The target is an MGMT family protein from Mammaliicoccus sciuri.

Target sequence: MNSSPFNETVWQALTKIPYGETTTYSDLANKINKPNAVRAVASAIGKNPLNIVIPCHRVIGKDGQLRGYRGGLEMKQSLLELESRHTHLS

Starting binder sequence: SREAKIQEAEREGRRQFDALVAKSGDPNATFTIERHEVTKYMVYFAVRVIINGETTIYSYGARLEEPNQ

Every structure and effect reported here rests on a computed prediction of the interface, not on measurement.

## Mutant 1

What do S59Y and G61K, in the binder's third strand, do to the starting design?

They bring a predicted loss. Binder S59 originally hydrogen-bonds to target E83, and G61 grazes target M75 and L79. The mutant cannot be placed reliably, perhaps because larger side chains crowd this surface.

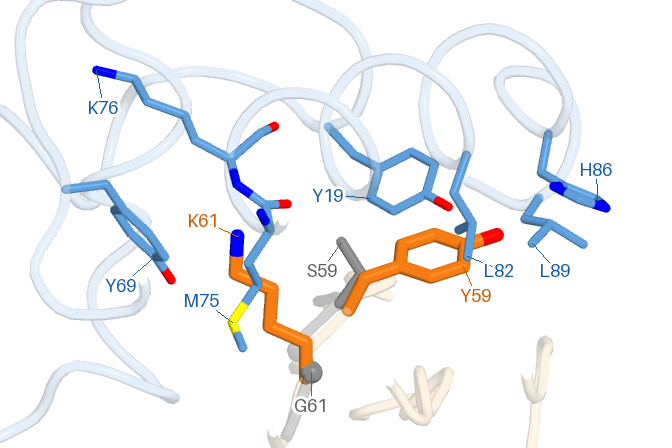
S59Y and G61K are overlaid on the earlier pose, with old side chains gray, new ones orange and target residues, including Y19, M75 and L82, blue. The close-ups each come from a single predicted structure, whose polar contacts are dashed; some don't hold up in repeat predictions, and the text doesn't count them.

## Mutant 2

How does the starting design respond to L20F, Y44L and Y58H?

A predicted gain makes this the running best. Binder F20 rests against target V53, which L20 only brushes, while H58 loosens its contact there. Binder L44 keeps tyrosine's packing against target S78, L79 and L82 without the S78 hydrogen bond. No single mutation can take the credit.

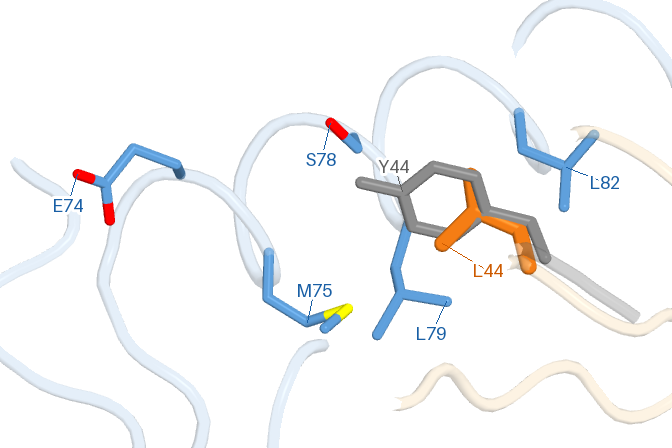
Y44L is shown with target S78, L79 and L82.

## Mutant 3

What follows from E37N and L44K, in the first and second strands?

The result is a predicted loss, with no dependable binding arrangement. E37N removes the charge behind a salt bridge to target R85, and L44K puts a charge where leucine meets target L79 and L82. Either could be costly.

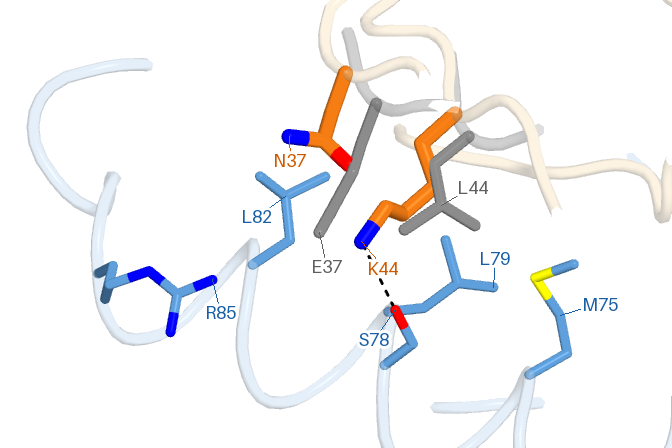
L44K and E37N appear with target L79, L82 and R85.

## Mutant 4

How do M42F and I57W, in the second and third strands, fare?

They give a predicted gain and are carried forward. Binder F42 adds target S78 to existing contacts with E74 and M75, while binder W57 keeps target Y19 and adds H86. Broader aromatic packing may outweigh the hydrogen bond lost between binder H36 and target H86.

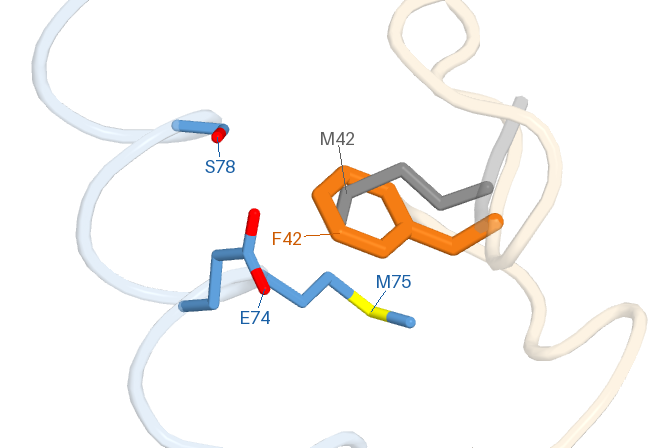
M42F is shown with target E74, M75 and S78.

## Mutant 5

What happens with F42P and S59T?

This pair is a predicted loss. Binder T59 adds a hydrogen bond to target H57 and packing against Y19 and L82, but binder P42 retains only target M75. Proline offers less surface and lacks the backbone NH used in strand pairing, making it the likelier cause.

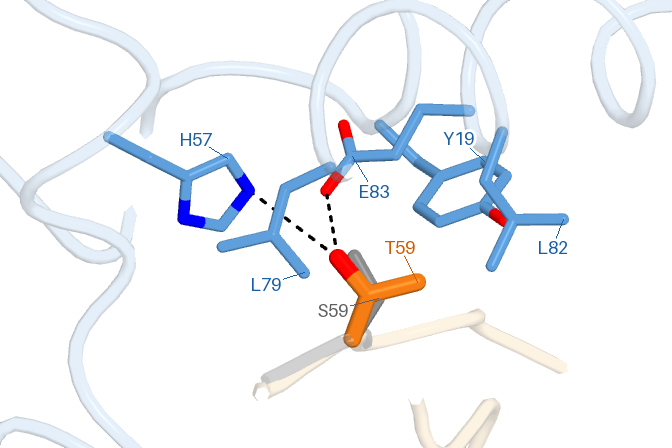
S59T appears with target Y19, H57, L82 and E83.

## Mutant 6

How do S59M and A62V, both in the third strand, compare with the running best?

The predicted loss is large, and the binder's placement becomes uncertain. Methionine cannot reproduce serine's hydrogen bond to target E83, and valine adds bulk near target M75. Crowding at either site is plausible.

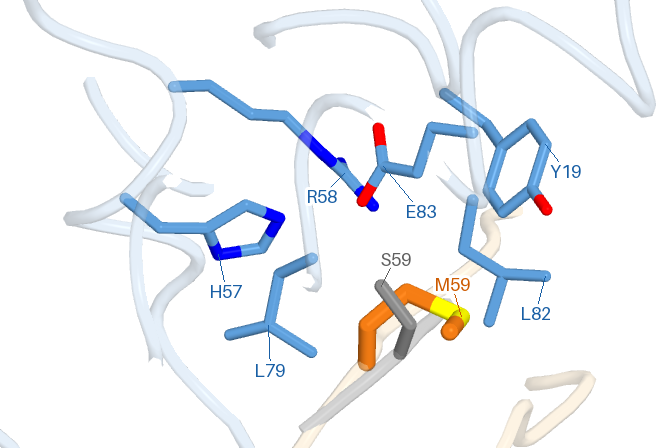
S59M is shown with target Y19, H57 and E83.

## Mutant 7

What if S59T is paired with F42Y?

The prediction is essentially unchanged, so the running best stays. Binder Y42 preserves the ring's packing and hydrogen-bonds to target S78, while binder T59 again bonds to target H57 and E83. Extra hydrogen bonds need not help, and the comparison further implicates proline in mutant 5.

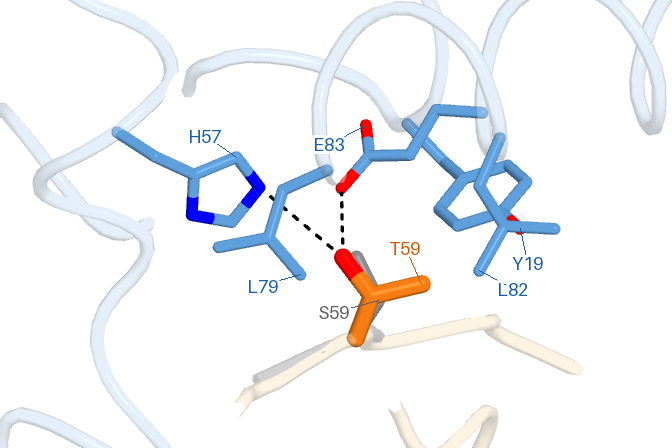
S59T is drawn among target Y19, H57, L82 and E83.

## Mutant 8

What does A46L do in the second strand?

It yields a predicted gain and joins the running best. Alanine makes no consistent contact, whereas leucine reaches target H86. That packing apparently outweighs the hydrogen bonds lost from binder H58 to the target V53 backbone and from binder S59 to target E83.

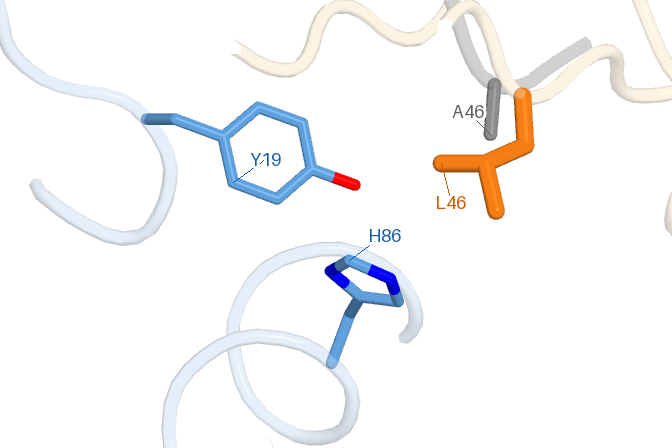
A46L appears with target Y19 and H86.

## Mutant 9

What is the effect of Y60V in the third strand?

A large predicted loss follows. Valine still meets target I52, but binder E12 loses target I52 and binder Q16 loses target L50. The tyrosine ring may help seat the binder's helix against this target loop.

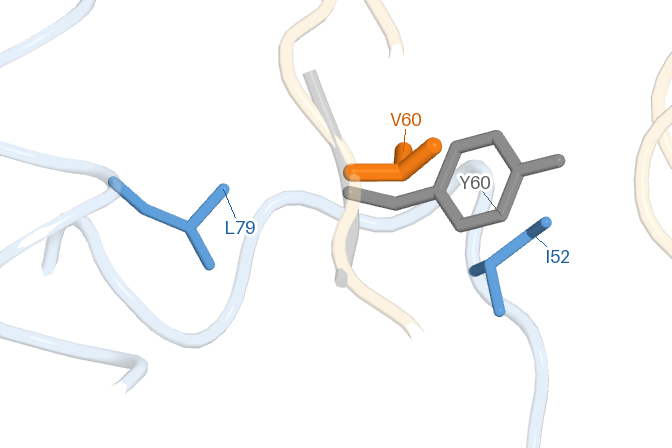
Y60V is shown with target I52 and L79.

## Mutant 10

How does Y60W fare alongside the helix mutation E12R?

Together they produce a predicted loss. Tryptophan, like tyrosine, lies against target I52, but binder R12 only skims that residue, where glutamate packs against it. Either the charge reversal or the larger ring could be responsible.

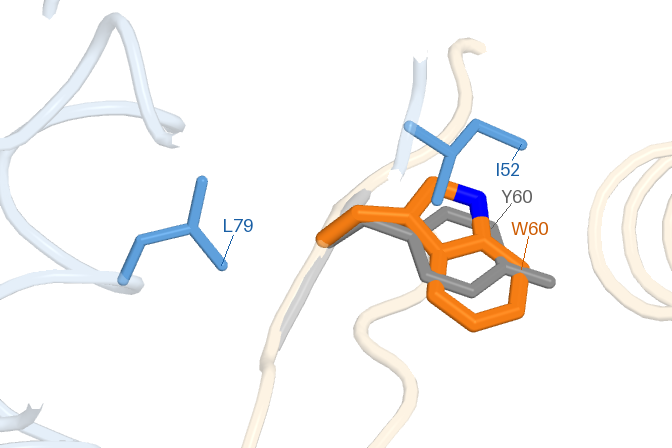
Y60W appears with target I52 and L79.

## Mutant 11

What comes of combining W57E with S59T?

The outcome is a predicted loss. Binder E57 keeps target Y19 but gives up H86, while binder T59 trades serine's hydrogen bond to target Y19 for bonds to H57 and E83. Since threonine seems tolerated in mutant 7, removing the tryptophan is the stronger suspect.

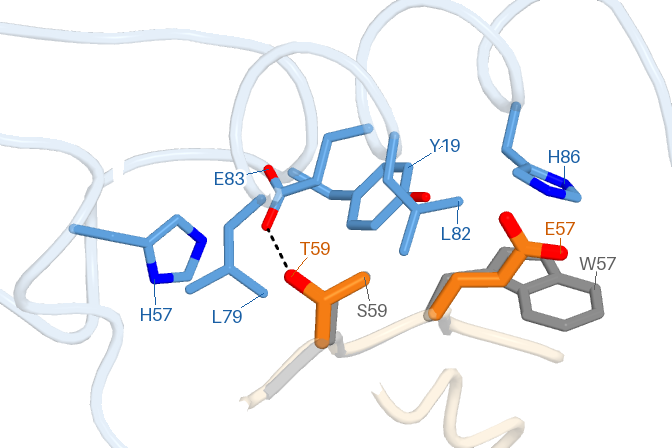
S59T and W57E are shown with target Y19, H57, E83 and H86.

## Mutant 12

Where do F17L, F42L and H58K leave the design?

They leave it with a predicted loss. Binder L17 no longer reaches target V53, nor binder L42 target S78. New packing from binder K58 to target V53 and a salt bridge from binder R63 to target E74 apparently cannot replace the aromatic contacts.

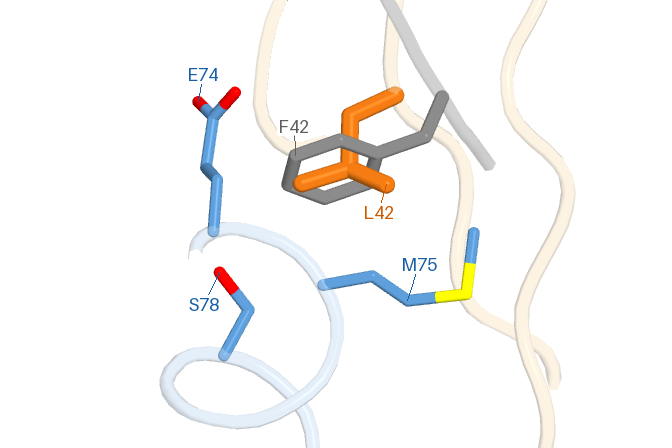
F42L appears with target E74, M75 and S78.

## Mutant 13

What do Q16R in the helix and T39H in a loop achieve?

The pair makes a predicted gain, and both are kept. Binder R16 stays against target I52 but lacks glutamine's hydrogen bond to that residue's backbone and its packing with target L50. Binder H39 merely grazes target S78. These contacts do not explain the gain.

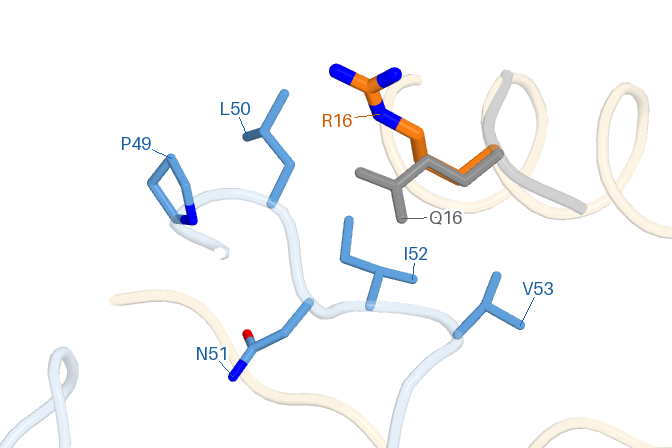
Q16R is shown with target L50, I52 and V53.

## Mutant 14

How does the running best respond to H39Y and R63F?

It shows a predicted loss. Binder Y39 settles against target S78, and binder F63 against target G71 and M75. However, phenylalanine lacks arginine's charge and its hydrogen bond to the G71 backbone, which may matter more than added packing.

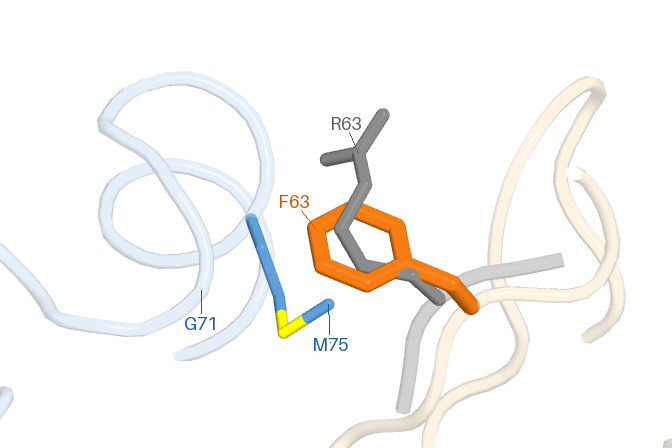
R63F appears with target G71 and M75.

## Mutant 15

What results from R16Q, Y60V and the loop mutation P67E?

They amount to a predicted loss. Binder Q16 hydrogen-bonds to the target backbone at L50 and I52, and binder V60 still contacts I52, but binder E67 approaches the similarly charged target E74. Repulsion may contribute, though Y60V is already unfavorable alone.

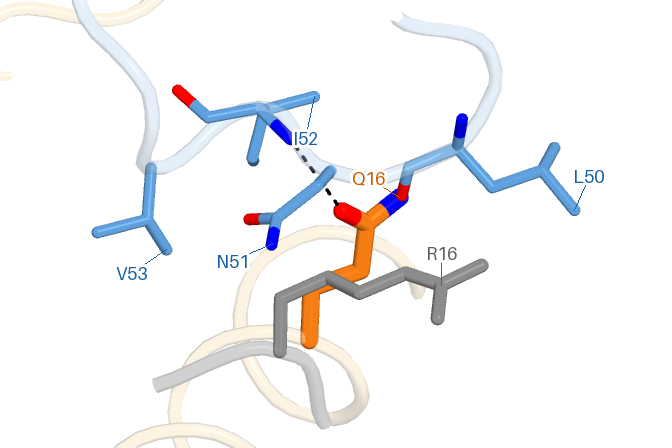
R16Q is shown with target L50, N51 and I52.

## Mutant 16

What does A62L do in the third strand?

It causes a predicted loss. Alanine lightly touches target M75, whereas leucine lies against target I52 instead. Together with mutant 6, this suggests limited room here, though the contacts alone do not establish that.

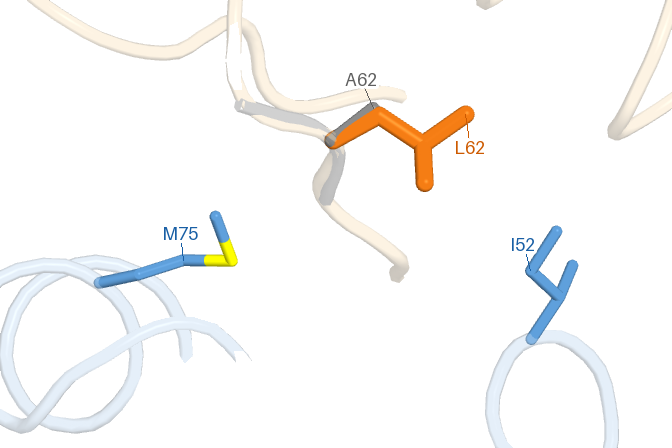
A62L appears with target I52 and M75.

## What the predictions favor

The overall best is mutant 13, a large predicted gain over the start, with a confidently modelled interface. It carries Q16R, L20F, T39H, M42F, Y44L, A46L, I57W and Y58H.

Final binder sequence: SREAKIQEAEREGRRRFDAFVAKSGDPNATFTIERHEVHKYFVLFLVRVIINGETTWHSYGARLEEPNQ

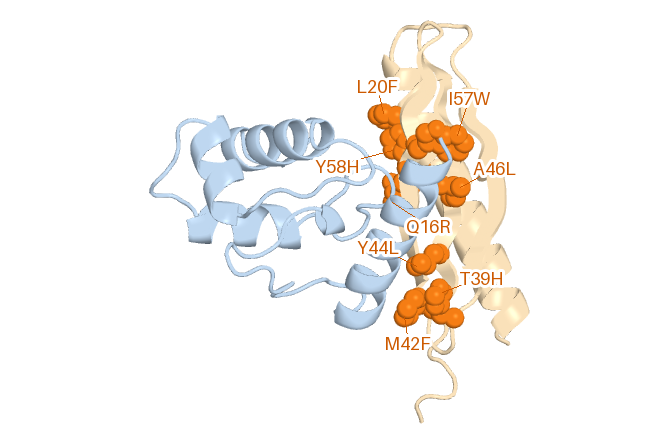
The final complex shows the target in pale blue and the binder in pale orange, with mutated side chains as orange spheres.

The predictions favor broad, largely nonpolar packing. Binder aromatics F17, F20 and Y60 cover the target loop at I52 and V53, joined by binder E12 and R16. Along the target's helical surface, an aromatic at binder position 42 suits E74, M75 and S78, and leucine at binder position 44 suits L79 and L82. Binder L46 and W57 cover target Y19 and H86, although A46L is the only gain isolated to one mutation.

Polar contacts complete the interface: the small binder S59 hydrogen-bonds to target Y19, binder E37 pairs with target R85, and binder R63 bonds to the target G71 backbone.

In the binder, the predictions most directly disfavor valine at 60 and leucine at 62. Combined mutations also argue, less certainly, against bulk at 59 or 61, proline at 42, charge at 44 or 57, and removing the rings at 17 and 42 or the arginine at 63.